# Fitting an antibody to the RelE toxin

How can an antibody grip a surface where long, positively charged side chains lie among nonpolar patches and exposed backbone? Charges need partners, and polar groups give up water when buried. This is the problem posed by a site on RelE, an addiction module toxin from Candidatus Gottesmanbacteria.

Target sequence: MELIIHTEVDAFVATLEKPTRSKWTRHLLLLEQYGKALGMPHARKITSTLSELRIRGTQEVRALYAFEQGRICILHAFLKKTQKIPAREIATAEKRRQALTMT

Starting antibody variable domains: VH: EVQLVESGGGLVQPGGSLRLSCAASGFTDDVQAFHWVRQAPGKGLEWVGWIDTDEDETDYADSVKGRFTISADTSKNTAYLQMNSLRAEDTAVYYCARSYGFIQYWGQGTLVTVSS VL: DIQMTQSPSSLSASVGDRVTITCRASQDIDNLLAWYQQKPGKAPKLLIYSADKLQSGVPSRFSGSGSGTDFTLTISSLQPEDFATYYCQQRDDERLTFGQGTKVEIK

A model of the two together, with the target as the first chain:
Amino acid sequence: MELIIHTEVDAFVATLEKPTRSKWTRHLLLLEQYGKALGMPHARKITSTLSELRIRGTQEVRALYAFEQGRICILHAFLKKTQKIPAREIATAEKRRQALTMT
Amino acid sequence: EVQLVESGGGLVQPGGSLRLSCAASGFTDDVQAFHWVRQAPGKGLEWVGWIDTDEDETDYADSVKGRFTISADTSKNTAYLQMNSLRAEDTAVYYCARSYGFIQYWGQGTLVTVSS
Amino acid sequence: DIQMTQSPSSLSASVGDRVTITCRASQDIDNLLAWYQQKPGKAPKLLIYSADKLQSGVPSRFSGSGSGTDFTLTISSLQPEDFATYYCQQRDDERLTFGQGTKVEIK
């Protein structure tokens, strides 16, 4: 399944430490391979439309993604600072997801 | 080399208790989720339950809910299955398992026999 | 919970035969289905994931098909090492459900 990465996600990933960037690449390969079947501990559903990709380690990275038009869209990424994903992060991803469906 | 090793199986009387362990080694990620799956002699596979140690979340099959508890010790990379109020129908080989979406890693299994 | 029904419960076949095993889900599970092989005294082994994707190291004579509720595992030319029990398995979030199994025996 084709992966589409939002430009802001690419920019964020460029700020990560090298070991974390390597983990990021491996997790994207898992997501590409398993698609909707990818589950815990690597991924989980957050809303009816959004899922989170979980990159664990010295930097705790979360990426919010969706399945749109037969593609996997990586919409938003951030460093996890709290146990629960802040509503603002979910809102950012959802806004970007909706922008894809309006074109 | 990735490994899952179950231990703690044995013979126990009905109404008794037993604790199984699953030691994980060789995994390159900090993944802390485990499944338990059992198989009665000559029968099929039955999912028992699952734990996500990061979110401290568990779920169980209806057949064991209220009697079995899954826990983990992340410092030992080990999951546990506490089995209470055991019944003859709980007699099975118990596997621990880990997945990326479907189960790719199975332990060798440990036999639990519940008999008078 | 989603129920998985395998058919047949057992079958007898000869080396070289084409073998087909079916699995039906009680509701639409998209492509969230796997097939496992289990030999006596051994843990199960993943063959097919996401309904039709071959797991690494699994011979190409194994194939899967289907989506929604009806799924098929096919062995195009049965080999001596393929005599085993086969299970389908669905995934609904983190809850797993297995079919009852299909035993493939030598004729």

Every structure and outcome here is computed, and none is measured. Numbering is sequential along each chain. Antibody residues are marked heavy or light, and all others belong to the target.

## Heavy aspartate 30 to tyrosine and aspartate 52 to arginine

Heavy Asp30 in CDR-H1 has no stable contact, while heavy Asp52 in CDR-H2 lies against Met40. What happens when both acids go?

Prediction: The design is far inferior by the score, with no reliable pose. Arginine may be repelled by this basic surface, but neither substitution is tested alone.

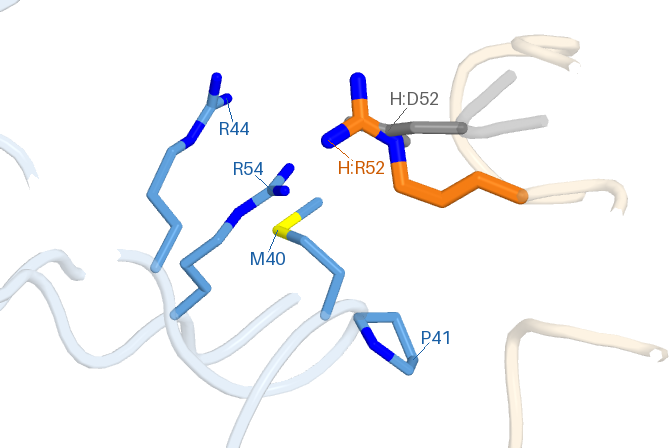
Heavy aspartate 52 to arginine near Met40, Arg44 and Arg54, with the old side chain gray, the new one orange and target residues blue. Dashes in these pictures mark polar contacts in a single prediction; the discussion ignores those that don't recur across predictions.

## Heavy aspartate 29 to asparagine and aspartate 54 to tyrosine

Heavy Asp29 grazes His42, and heavy Asp54 forms a salt bridge with Arg56. Can neutral side chains serve?

Prediction: Computed binding goes down, and the pose is uncertain. Losing the salt bridge is a plausible cause, though either substitution could contribute.

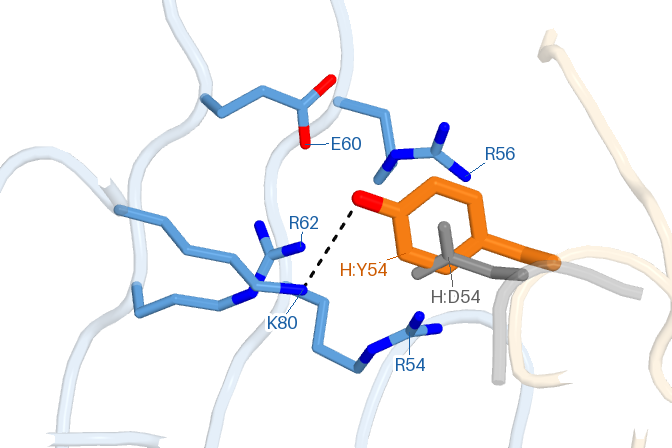
Heavy aspartate 54 to tyrosine near Arg54, Arg56 and Glu60.

## Light leucine 32 to arginine

In CDR-L1, light Leu32 rests on Lys36 and Ala37. How does a longer, charged residue fare?

Prediction: The score is essentially unchanged, so the starting design stays. Arginine keeps both contacts and hydrogen-bonds to the Lys36 backbone, a gain perhaps offset by its closeness to positive Lys45.

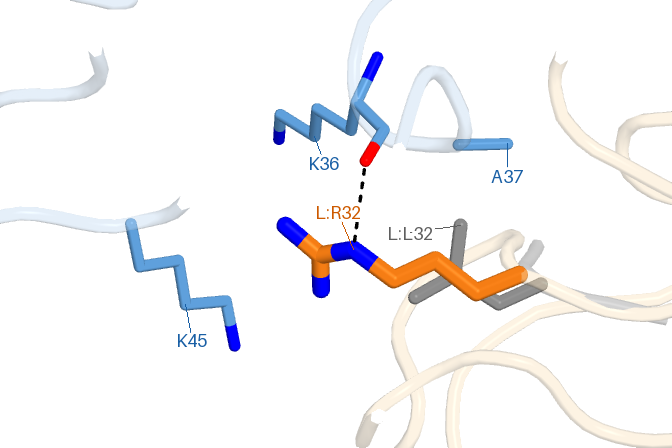
Light leucine 32 to arginine beside Lys36, Ala37 and Lys45.

## Heavy serine 99 to leucine

Heavy Ser99 in CDR-H3 only brushes Met40 and Pro41. What does a larger, nonpolar residue do?

Prediction: It is predicted to strengthen binding, giving the best design so far. Leucine merely grazes His42. Heavy Glu55 gains a salt bridge with Arg44, while heavy Tyr100 loses a backbone hydrogen bond to Gly39, so the benefit may be indirect.

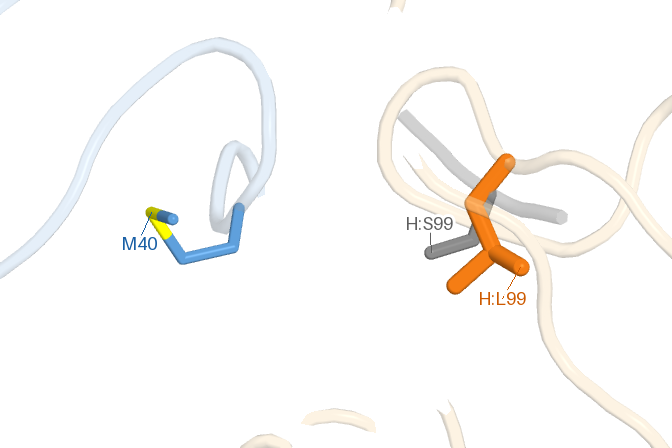
Heavy serine 99 to leucine near Met40.

## Light leucine 32 to valine

Light Leu32 still touches Lys36 and Ala37. What if it is one carbon smaller?

Prediction: This design is superior by the score, and valine is carried forward. Both contacts remain, light Asp30 settles against Lys36, and light Arg91 shifts from Ala37 to Gly39. Arginine at this position drew similar new contacts, so valine's advantage may be a compact fit without added positive charge.

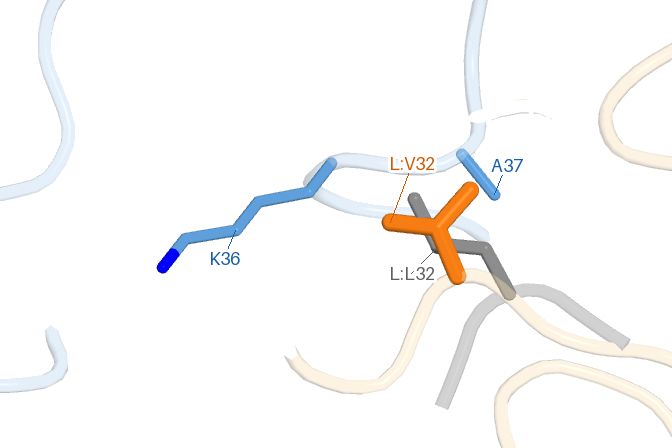
Light leucine 32 to valine beside Lys36 and Ala37.

## Heavy alanine 33 to valine

Heavy Ala33 in CDR-H1 sits against Pro41. What do two more methyl groups bring?

Prediction: Computed binding goes down. Valine still meets Pro41, but heavy Trp50 leaves Met40 and light Arg91 loses its hydrogen bond to the Ala37 backbone, suggesting crowding.

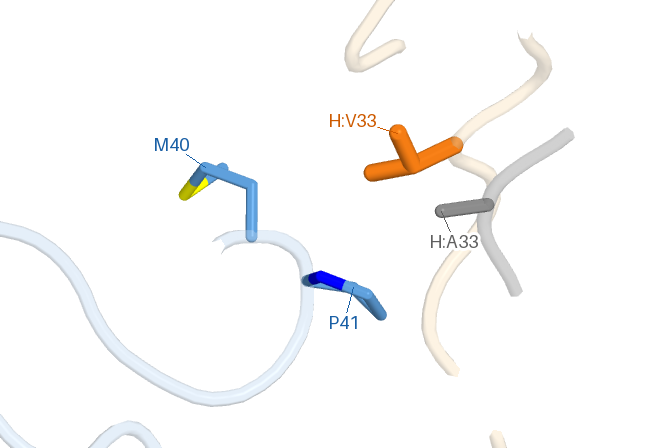
Heavy alanine 33 to valine beside Met40 and Pro41.

## Heavy valine 31 to tyrosine

Heavy Val31 has no lasting contact in the best design so far. Does an aromatic ring matter here?

Prediction: The score holds about level, and valine stays. Tyrosine reaches Pro41 and His42, but extra contact need not bring a net gain.

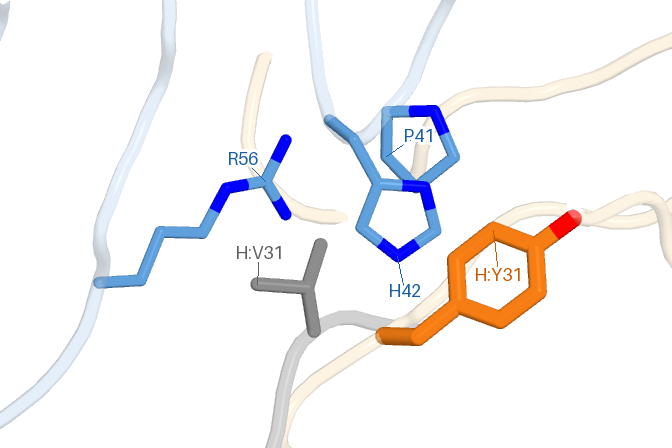
Heavy valine 31 to tyrosine near Pro41, His42 and Arg56.

## Light arginine 95 to proline

Light Arg95 in CDR-L3 makes no steady contact with the target. How does proline fare in its place?

Prediction: It is predicted to weaken binding greatly. Proline makes no contact either, but neighboring light Glu94 loses its hydrogen bond to the Met40 backbone, and light Tyr49 stops packing against Gln33. Proline's restricted backbone may distort the loop.

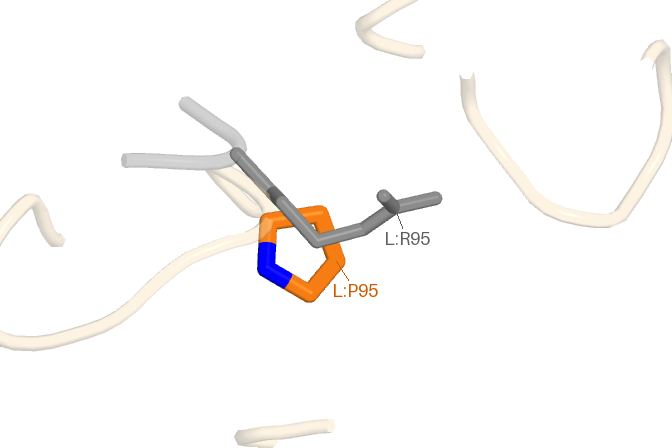
Light arginine 95 to proline, with no target residue close enough to draw.

## Heavy glutamine 104 to methionine

Heavy Gln104 in CDR-H3 hydrogen-bonds to Tyr34. Can a nonpolar side chain of similar length substitute?

Prediction: Computed binding falls sharply. Methionine makes no stable contact, and heavy Tyr100 no longer packs against Tyr34. New salt bridges elsewhere do not compensate, suggesting that the amide anchors this region.

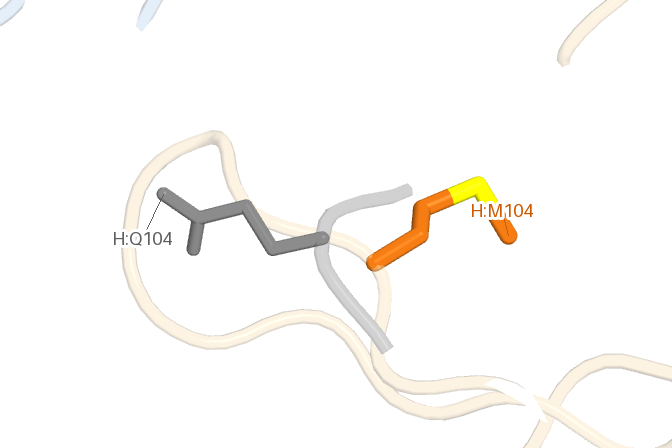
Heavy glutamine 104 to methionine, with the old binder laid onto the new pose and no target residue close enough to draw.

## Light glutamate 94 to glycine

Light Glu94 hydrogen-bonds to the Met40 backbone. What follows from removing its side chain?

Prediction: The design is inferior by the score. Glycine holds no contact, and the lost bond or a looser loop probably accounts for the decline.

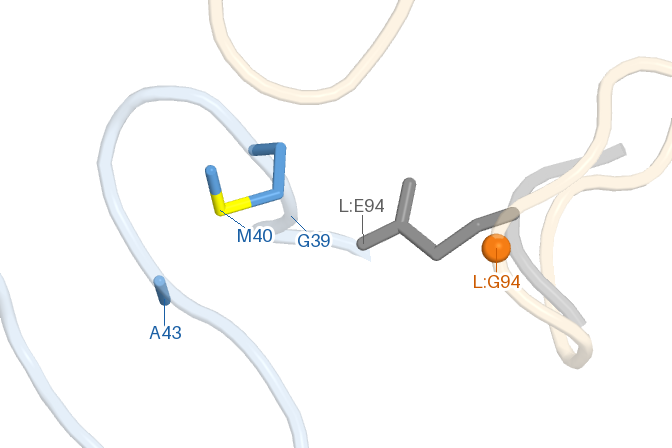
Light glutamate 94 to glycine near Gly39, Met40 and Ala43.

## Heavy glutamine 32 to glycine and aspartate 54 to glutamate

Heavy Gln32 has no steady partner, while heavy Asp54 lies against Arg56 and pairs with its charge. What comes of trimming one and lengthening the other?

Prediction: Computed binding goes up, and both substitutions join the best design so far. Glutamate keeps the salt bridge despite approaching Glu60, and heavy Asp52 also pairs with Arg56. Glycine only skims Pro41 and Arg56, but heavy Asp30 and heavy Val31 gain backbone hydrogen bonds with His42. Glycine may let the loop approach, though the credit cannot be divided.

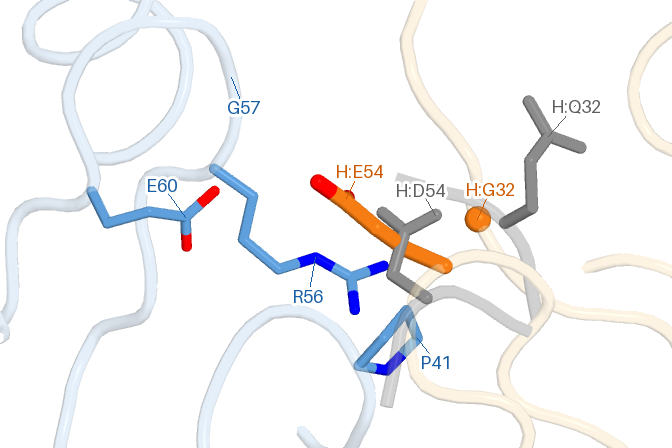
Heavy aspartate 54 to glutamate and glutamine 32 to glycine near Pro41, Arg56 and Glu60.

## Heavy glycine 32 to aspartate

Heavy Gly32 lightly touches Pro41 and Arg56. Does an acid suit this spot?

Prediction: The substitution is predicted to weaken binding. Aspartate presses on Pro41, and both new backbone bonds to His42 vanish. With glutamine they were also absent, so the loop seems to need glycine's size or flexibility.

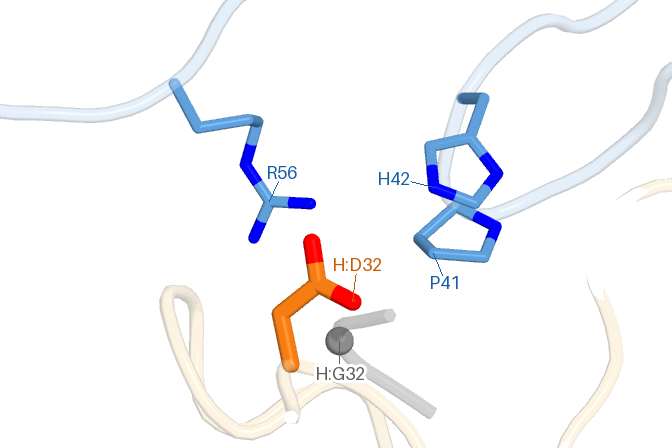
Heavy glycine 32 to aspartate near Pro41, His42 and Arg56.

## Heavy glutamine 104 to serine

Heavy Gln104 retains its hydrogen bond to Tyr34. How does a short polar residue compare?

Prediction: By the score, it is much inferior. Serine scarcely reaches Tyr34, and the backbone bonds to His42 disappear. Together with methionine, this suggests that the position needs both reach and polarity.

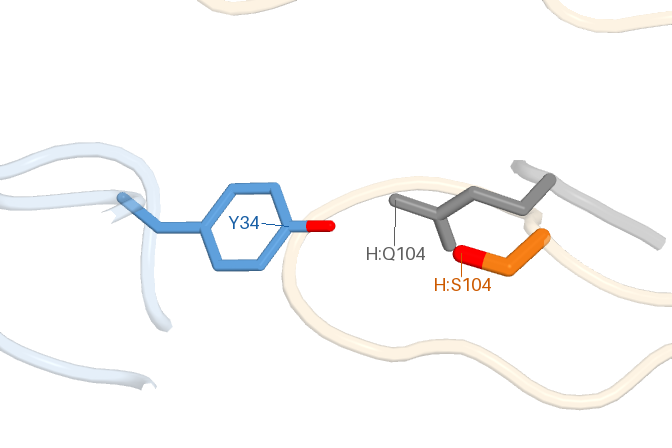
Heavy glutamine 104 to serine near Tyr34.

## Heavy glutamate 54 to aspartate and light glutamate 94 to asparagine

Heavy Glu54 pairs with Arg56, while light Glu94 lies against Gly39 and Met40 and bonds to the latter's backbone. What if both are shortened and one loses its charge?

Prediction: Computed binding drops steeply. Aspartate keeps the salt bridge, whereas asparagine only brushes Gly39 and Met40. That echoes glycine at light position 94, though either substitution may contribute.

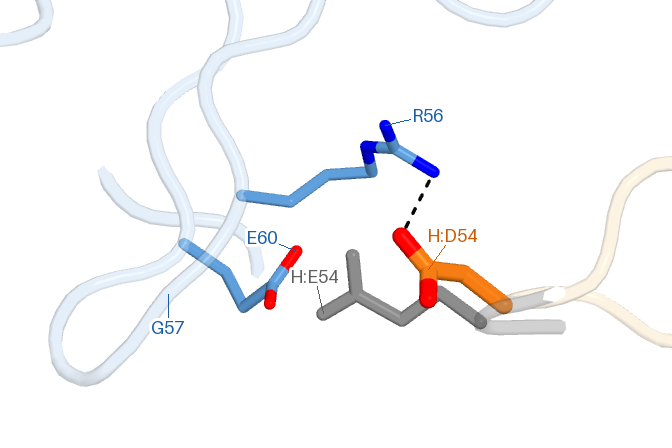
Heavy glutamate 54 to aspartate near Arg56, Gly57 and Glu60.

## Heavy tyrosine 100 to glycine

Heavy Tyr100 nestles against Leu30, Tyr34 and His42. How does the loop fare without the ring?

Prediction: This is predicted to weaken binding severely. Glycine only grazes Tyr34, Leu38 and His42, and the CDR-H1 backbone bonds to His42 go. The ring probably fills space that glycine leaves empty.

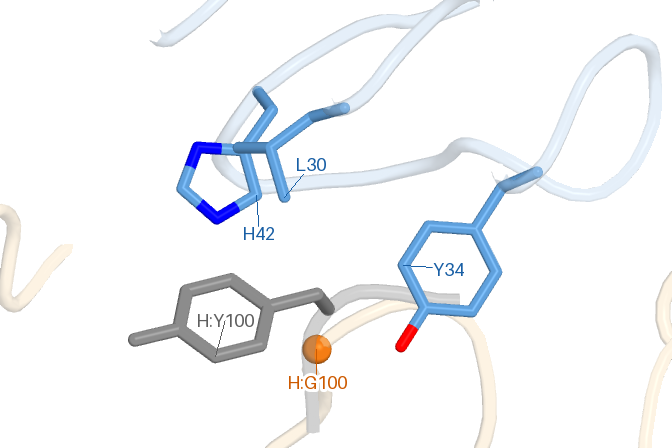
Heavy tyrosine 100 to glycine beside Leu30, Tyr34 and His42.

## Heavy leucine 99 to phenylalanine and glycine 101 to proline

Heavy Leu99 skims His42, and heavy Gly101 skims Tyr34 and Ala37. What does a bulkier, stiffer loop do?

Prediction: The design is far inferior by the score. The pose shifts, neither new residue makes more than glancing contact, and CDR-H1 loses its packing on Pro41 and backbone bonds to His42. Either bulk or rigidity could be responsible.

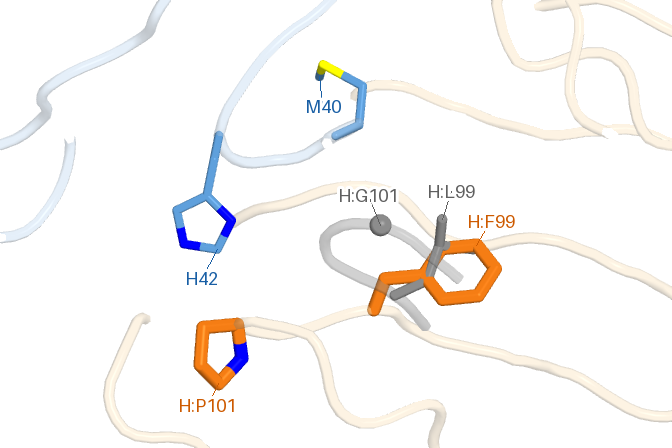
Heavy glycine 101 to proline and leucine 99 to phenylalanine near Met40 and His42, with the old binder laid onto the new pose.

## What this target wants from a binder

The best design overall combines heavy Gly32, heavy Glu54, heavy Leu99 and light Val32. It is far superior to the start by the score, with a confidently predicted interface.

Final sequences: VH: EVQLVESGGGLVQPGGSLRLSCAASGFTDDVGAFHWVRQAPGKGLEWVGWIDTEEDETDYADSVKGRFTISADTSKNTAYLQMNSLRAEDTAVYYCARLYGFIQYWGQGTLVTVSS VL: DIQMTQSPSSLSASVGDRVTITCRASQDIDNVLAWYQQKPGKAPKLLIYSADKLQSGVPSRFSGSGSGTDFTLTISSLQPEDFATYYCQQRDDERLTFGQGTKVEIK

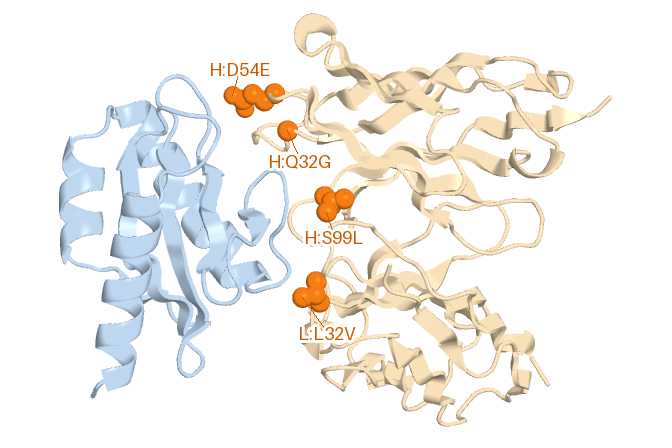
The final complex, with the target pale blue, the binder pale orange and side chains that differ from the start as orange spheres.

The predictions favor an aromatic ring at heavy 100 against Leu30, Tyr34 and His42, a long polar side chain at heavy 104 for Tyr34, and glutamate at light 94 for the Met40 backbone. Acids at heavy 52, 54 and 55 meet Arg54, Arg56 and Arg62, although their individual contributions are not isolated.

The predictions also favor a close fit: glycine at heavy 32 and alanine at heavy 33 near Pro41, compact valine at light 32 against Lys36 and Ala37, and leucine over serine at heavy 99. They argue against stripping acids from the heavy loops, crowding Pro41 from heavy 32 or 33, placing proline at light 95, and combining bulk with rigidity in CDR-H3.